Q: The target is an integrase-like protein from Actinomycetes: MIDRVRRQFRASAPDRLWFTDLTAIRTSEGFLRAAVVLDAHNRQVISWSTDTYETPKTVIRAFREAIDIRRPAPGCIIHSDRGYQFTSHEWHELAARHGLVVSLGERKSALDNAAMESWFGSLKNEDIHPGGAIKTFADARSRLFHYIWDYNNHRLHSALGYRTPAAYAMLST

The starting design is a 69-residue minibinder: MSKSEKLEEFRKKKGLTQEDLFALRQFVVGQGLKKEAHKGKKELVKINPNLDEELVKEFIDFYYEIINE

In silico complex, binder last:
């Protein structure tokens, strides 16, 4: 099996495997596109970005910022689905320039990008749906910002020994 | 001077922690556009008492200056 995301990386260092995906959040003004980059080791959201229309810039901006923040060593895997944003020349060029290995799912199984599907599912079930109808892009961005901040700093994970992503990231340094 | 070095200089000049800088960066990039970051800056201030709207405004302007160089 060459599905690099099925391996357990809990005992590994940060910046060995990153998950990314794009989702759409409905508002009265239209769909807000949101891209997130998540570290598989410490479960921290490293970066995120949004746009109000379909563009490959959304995922590129998030990916570039994650690289700038973490400065990963060559060999770090960036895993996503096979959306056109993740098969683009610009995506592959950015990864190659910094020595990251592109991993694409969707060919393997329904669980191939399960971490991101679960993360976006929790966002929608815990914040978007209970918060009621979202009227503006600004409100959607605000809710997303608060959810990510709270997730990194307050969400306890049994896989991290009941620590938050931020606290666990500090132990790995 | 690299982008990283400029951001570190801003952090030191303003007396910010690494956590403050990380929050500022995530916020600005998350908004996608400069004008959207300005519209949303009050939300960052609500969760981080070390920041105020003027400081966040300064960072947004600075961030977009250095990425356009």
């Amino acid at each position: 099996m060459i599905d690099r995301v099925r391996r357990q990386f809990r005992a590994s260092a940060p910046d060995r495997l990153w998950f990314t995906d794009l989702t759409a959040i409905r508002t009265s003004e239209g769909f807000l596109r949101a891209a997130v980059v998540l570290d598989a080791h410490n479960r921290q959201v490293i970066s995120w970005s949004t746009d109000t229309y379909e563009t490959p810039k959304t995922v590129i901006r998030a990916f570039r910022e994650a690289i700038d923040i973490r400065r990963p060593a060559p060999g770090c895997i960036i895993h996503s689905d096979r959306g056109y944003q993740f098969t683009s020349h610009e995506w592959h060029e950015l990864a190659a320039r910094h020595g990251l290995v592109v991993s694409l799912g969707e060919r393997k199984s329904a669980l191939d990008n399960a971490a991101m599907e679960s993360w976006f599912g929790s966002l929608k079930n815990e914040d978007i749906h209970p918060g009621g109808a979202i009227k503006t892009f600004a409100d959607a961005r605000s809710r997303l910002f608060h959810y990510i901040w709270d997730y990194n700093n307050h969400r306890l994970h049994s896989a991290l020994g009941y620590r938050t992503p931020a606290a666990y990231a500090m132990l790995s340094t | 001077m690299s982008k990283s070095e400029k951001l570190e200089e801003f952090r030191k000049k303003k007396g910010l922690t690494q956590e403050d800088l990380f929050a500022l960066r995530q916020f600005v990039v998350g908004q996608g556009l400069k004008k959207e970051a300005h519209k949303g800056k009050k939300e960052l201030v609500k969760i981080n008492p070390n920041l105020d709207e003027e400081l966040v405004k300064e960072f947004i302007d600075f961030y977009y200056e250095i990425i356009n160089e």

How does it sit?

A: Every structure and outcome here is computed, not measured. The binder's second helix lies against the target's strand from Ile46 to Thr50, with Arg25 reaching across to the target's Glu65. Its third helix meets the target helix carrying Arg141, Phe145 and Trp149, while its first and fourth add polar contacts.

Q: The binder's Gly30 hydrogen-bonds to the backbone of the target's Trp48 and Thr50. What does G30V do?

A: It is computed to be strongly unfavorable, with no reliable placement of the binder. Backbones this close probably leave no room for a branched side chain.

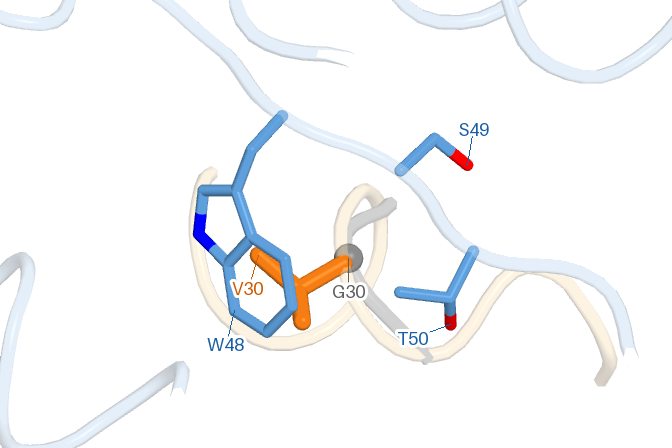
G30V overlaid on the earlier pose near target Trp48, Ser49 and Thr50, with the old residue gray, the new one orange and the target blue. In every panel, a dashed line is a polar contact in that particular model; the description keeps to bonds found in a majority of the models.

Q: Glu43 hydrogen-bonds to the target's Ser142 and His146. What about E43L?

A: This mutant is computed to be unfavorable. Leucine rests against the target's Ser142 and Phe145 but cannot make those hydrogen bonds, which likely explains the setback. The binder's Val29 also loses its backbone bond to the target's Ser49.

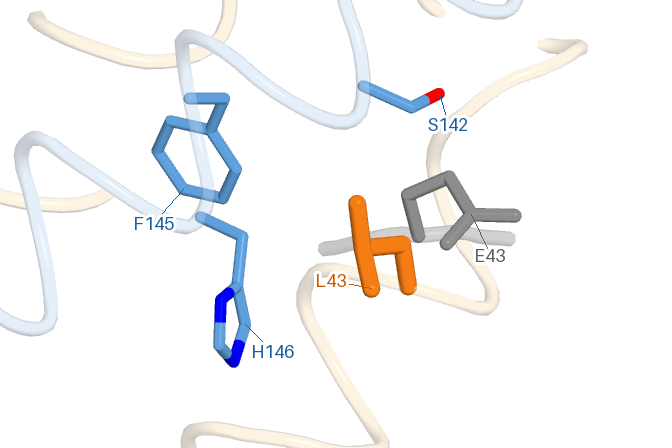
E43L with target Ser142, Phe145 and His146.

Q: And G30S, at the glycine bonded to the target's strand?

A: The computed effect is strongly unfavorable, and no dependable pose emerges. Even a small side chain seems to be too much here.

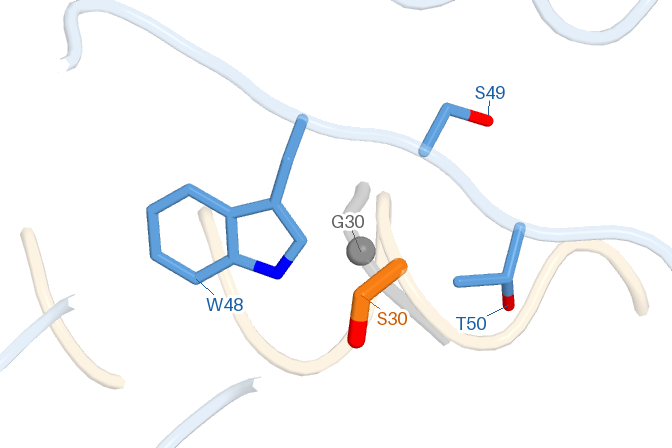
G30S with target Trp48, Ser49 and Thr50.

Q: Phe27 lies against the target's Phe145. How does F27K fare?

A: It is computed to be very unfavorable, leaving the binding mode uncertain. Lysine removes an aromatic partner and probably brings charge into a hydrophobic patch.

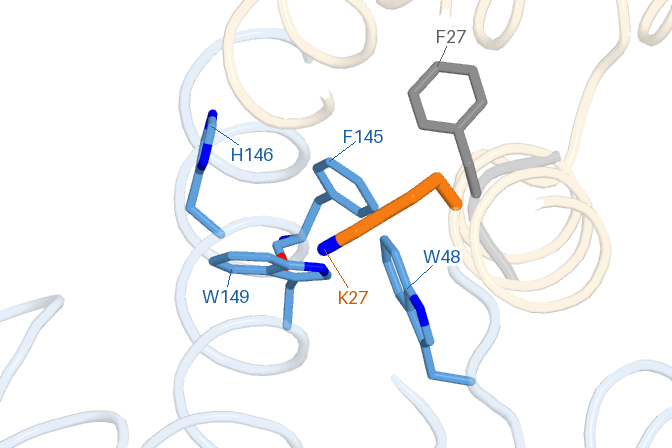
F27K overlaid on the earlier pose near target Trp48, Phe145, His146 and Trp149.

Q: Ser4, in the first helix, only grazes the target's Arg71. What happens with S4N?

A: That is computed to be strongly favorable, making this the best design so far. Asparagine hydrogen-bonds to the backbone of the target's Asp68. Its longer reach plausibly anchors this end of the binder.

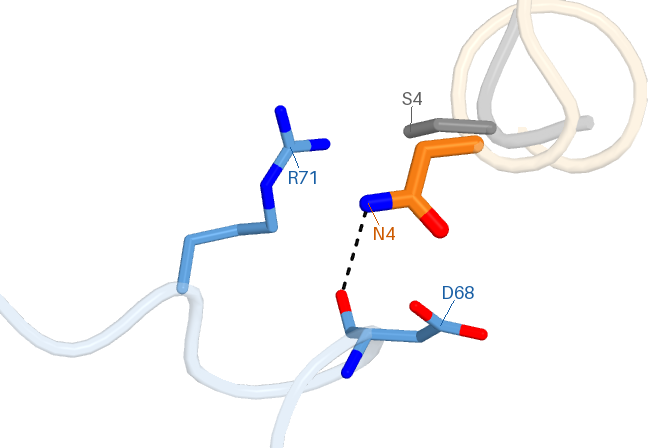
S4N with target Asp68 and Arg71.

Q: With Asn4 in place, Glu43 touches and hydrogen-bonds to the target's Ser142. What does E43M do?

A: Methionine is computed to be unfavorable. It still touches Ser142 but without the hydrogen bond, and the link from the binder's Val29 to the target's Ser49 disappears. As with leucine, nonpolar contact seems a poor substitute.

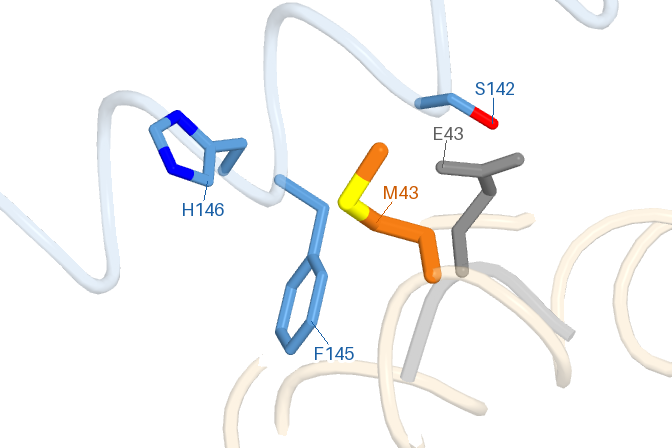
E43M with target Ser142, Phe145 and His146.

Q: What if F27D replaces the ring that meets the target's Phe145?

A: The mutant is computed to be strongly unfavorable and has no trustworthy pose. Both charges fare badly, suggesting that this spot needs a hydrophobic surface.

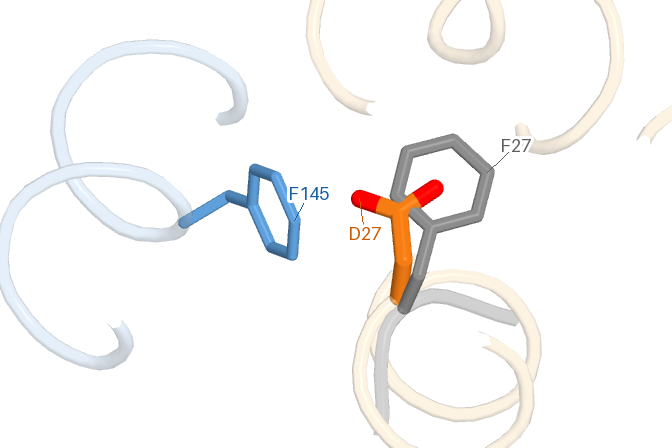
F27D overlaid on the earlier pose near target Phe145.

Q: Tyr63, in the fourth helix, hydrogen-bonds to the target's Glu65. And Y63W?

A: It comes out as unfavorable in the computation. Tryptophan leans on Glu65 without bonding to it. The binder's Phe22 loses the target's Ile46, and its Val29 loses the target's Ser49 and Arg61, so the larger ring may displace the second helix.

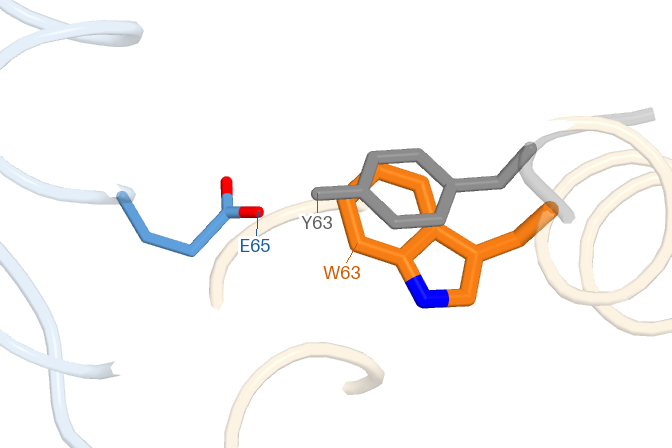
Y63W with target Glu65.

Q: E43D shortens the side chain bonded to the target's Ser142. What follows?

A: It is computed to be favorable and joins S4N in the best design so far. Aspartate hydrogen-bonds to the target's Ser142 and His146 and touches Phe145, while the binder's Gln26 gains contact with the target's Ile46. A shorter, less flexible carboxylate may fit this polar pair better.

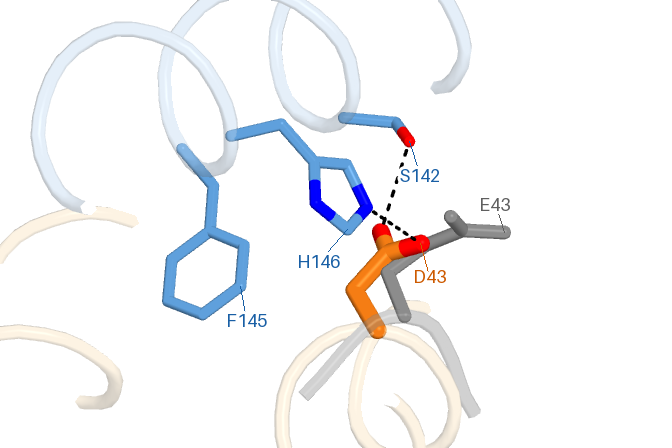
E43D with target Ser142, Phe145 and His146.

Q: Arg25 forms a salt bridge with the target's Glu65, Gln26 bonds to the backbone of its Val45 and Ile46, and Phe27 meets its Phe145. How do R25E, Q26S and F27Y do together?

A: The trio is computed to be strongly unfavorable, with no credible pose. Glutamate could repel the target's Glu65, serine may fall short of the strand, and tyrosine adds polarity, but their effects cannot be separated.

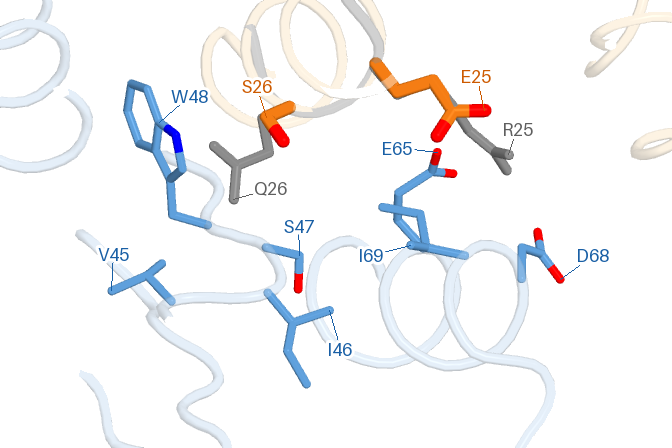
Q26S and R25E overlaid on the earlier pose near target Val45, Ile46, Glu65 and Ile69.

Q: Gly30 bonds to the target's strand, the loop residue Gly32 brushes its Ser49, Thr50 and Arg61, and Asp43 bonds to its Ser142 and His146. What about G30K, G32E and D43H?

A: Together they are computed to be very unfavorable, and the binder finds no clear position. Losing Gly30 could be enough, given the earlier mutants, though the other mutations may contribute.

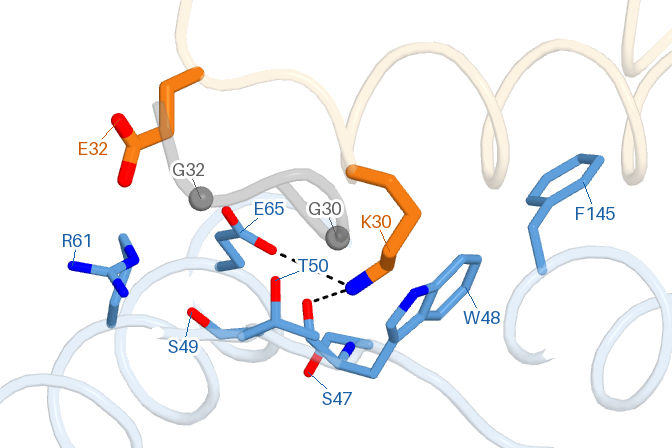
G30K and G32E with target Trp48, Ser49, Thr50 and Arg61.

Q: Val29 touches the target's Arg61 and Glu65 and bonds through its backbone to Ser49, while the binder's Leu55 and Tyr64 have no lasting target contact. What do V29H, L55I and Y64F give?

A: A strongly unfavorable computed result. Histidine bonds to the backbone of the target's Trp48 and Arg61, and the other two still make no lasting contact. The binder's Gly30 loses its backbone-to-backbone bonds, perhaps because histidine pries it away, although no mutation is isolated.

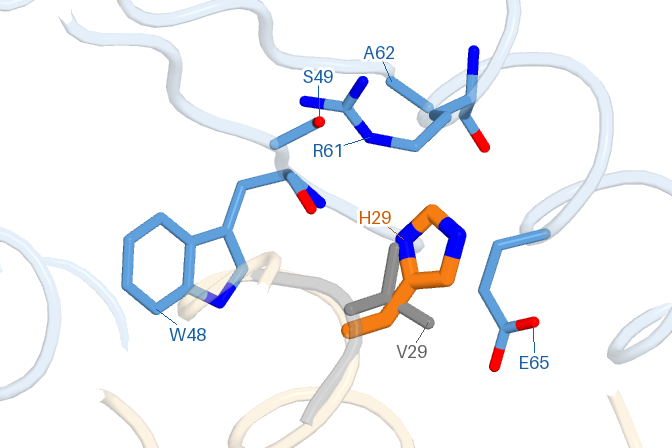
V29H with target Trp48, Ser49, Arg61 and Glu65.

Q: Next, F27W, G32N and D43H change the partner of the target's Phe145, the loop glycine near its Thr50, and the partner of its Ser142 and His146. How does that go?

A: This mutant is computed to be strongly unfavorable. Tryptophan still meets Phe145, and asparagine bonds to the target's Thr50, Asp51 and Arg61. However, histidine loses aspartate's hydrogen bonds, and the binder's Val29 loses the target's Ser49 and Arg61. The new bonds apparently do not compensate.

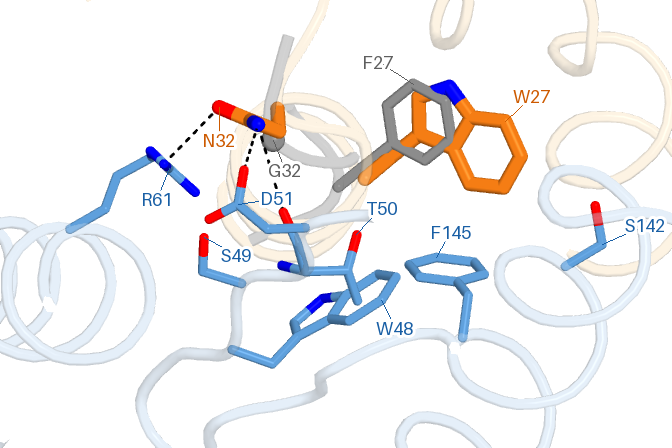
G32N and F27W with target Thr50, Asp51, Arg61 and Phe145.

Q: What about V29L alone, beside the target's Ser49, Arg61 and Glu65?

A: Leucine is computed to be strongly unfavorable. It touches the target's Ser47, Trp48 and Glu65, but the binder loses contacts with the target's Ile46, along with the bond from Gly30 to the target's Trp48. Extra bulk probably shifts the helix, as it may with histidine.

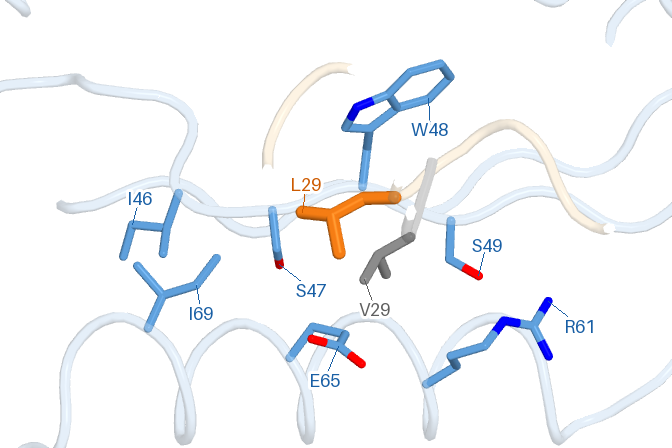
V29L with target Ser47, Trp48, Arg61 and Glu65.

Q: Gln26 bonds to the backbone of the target's Val45 and Ile46. What does Q26L do?

A: On its own, it is computed to be strongly unfavorable. Leucine gives up those bonds, lying against the target's Ser47 and Trp48 and bonding to Trp48 through its backbone. The binder's Val29 and Gly30 lose strand bonds too, so the helix seems less well seated in this mutant.

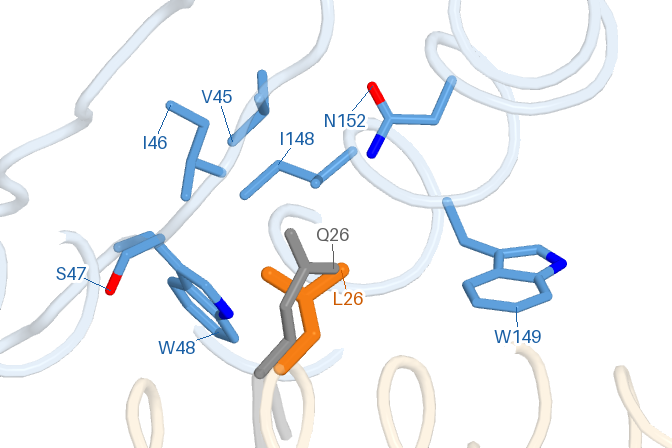
Q26L with target Val45, Ile46, Ser47 and Trp48.

Q: Now Q26L, at that same glutamine, comes with E36H and E58K. Glu36 forms a salt bridge with the target's Arg141, and the binder's Glu58 has no regular target contact. What is the outcome?

A: The combination is computed to be favorable, and all three enter the best design so far. Leucine makes the same contacts as before, but the binder's Val29 and Gly30 keep their strand bonds. His36 rests against the target's Arg141 without a salt bridge, and Lys58 stays clear of the target. The binder's Lys39 gains the target's Ala138, while its Gln31 loses a bond to Arg141. One or both added mutations evidently change how leucine is accommodated, but the contacts do not show how.

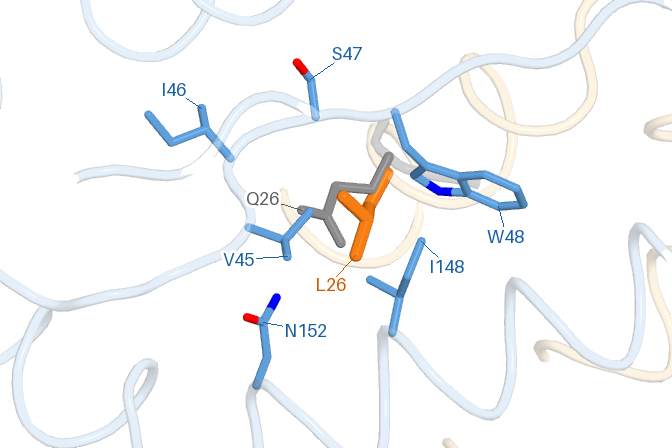
Q26L with target Val45, Ile46, Ser47 and Trp48, in the triple mutant.

Q: Gly30 still bonds to the target's Trp48 and Thr50. How does G30W fare?

A: It is computed to be strongly unfavorable, without a convincing pose. Like every replacement tried here, tryptophan probably blocks the backbones' close approach.

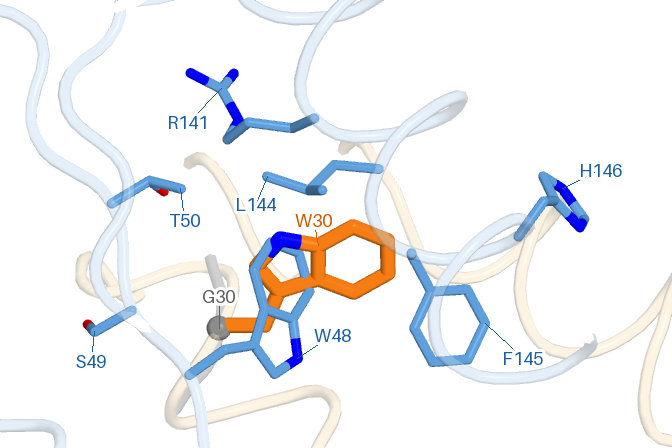
G30W overlaid on the earlier pose near target Trp48, Thr50, Arg141 and Phe145.

Q: Which design is best overall?

A: The one carrying S4N, Q26L, E36H, E43D and E58K. Its modelled interface is confident, and it is computed to be far more favorable than the start.

Its sequence is: MSKNEKLEEFRKKKGLTQEDLFALRLFVVGQGLKKHAHKGKKDLVKINPNLDEELVKKFIDFYYEIINE

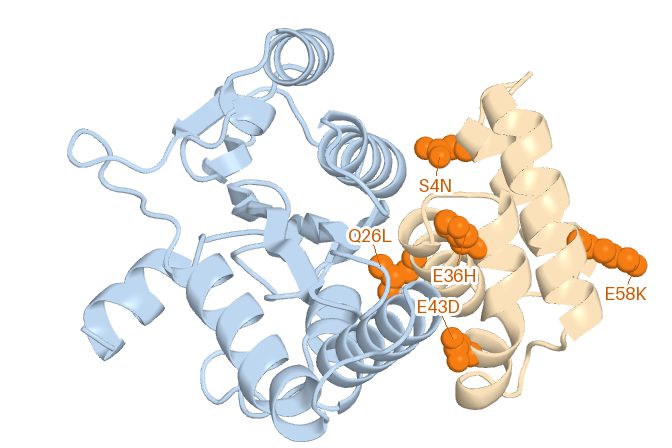
The final complex, with the target pale blue, the binder pale orange and the changed side chains as orange spheres.

Q: So what does this target want from a binder?

A: The predictions favor a second helix held tightly against the target's strand, with glycine at binder position 30 and a compact valine at 29. They favor phenylalanine at 27 against the target's Phe145, within a hydrophobic patch shared with the binder's Leu44 and Ile47.

Around that center, they favor well-matched polar groups: asparagine at 4 for the backbone of the target's Asp68, aspartate at 43 for its Ser142 and His146, and tyrosine at 63 for its Glu65. The binder's Arg25 also pairs with that glutamate, though it is never changed alone. Leucine at 26 is favored only in the company of His36 and Lys58.

The changes to avoid, by these predictions, are any side chain at 30, added bulk at 29 or 63, charge at 27, and nonpolar replacements at 43.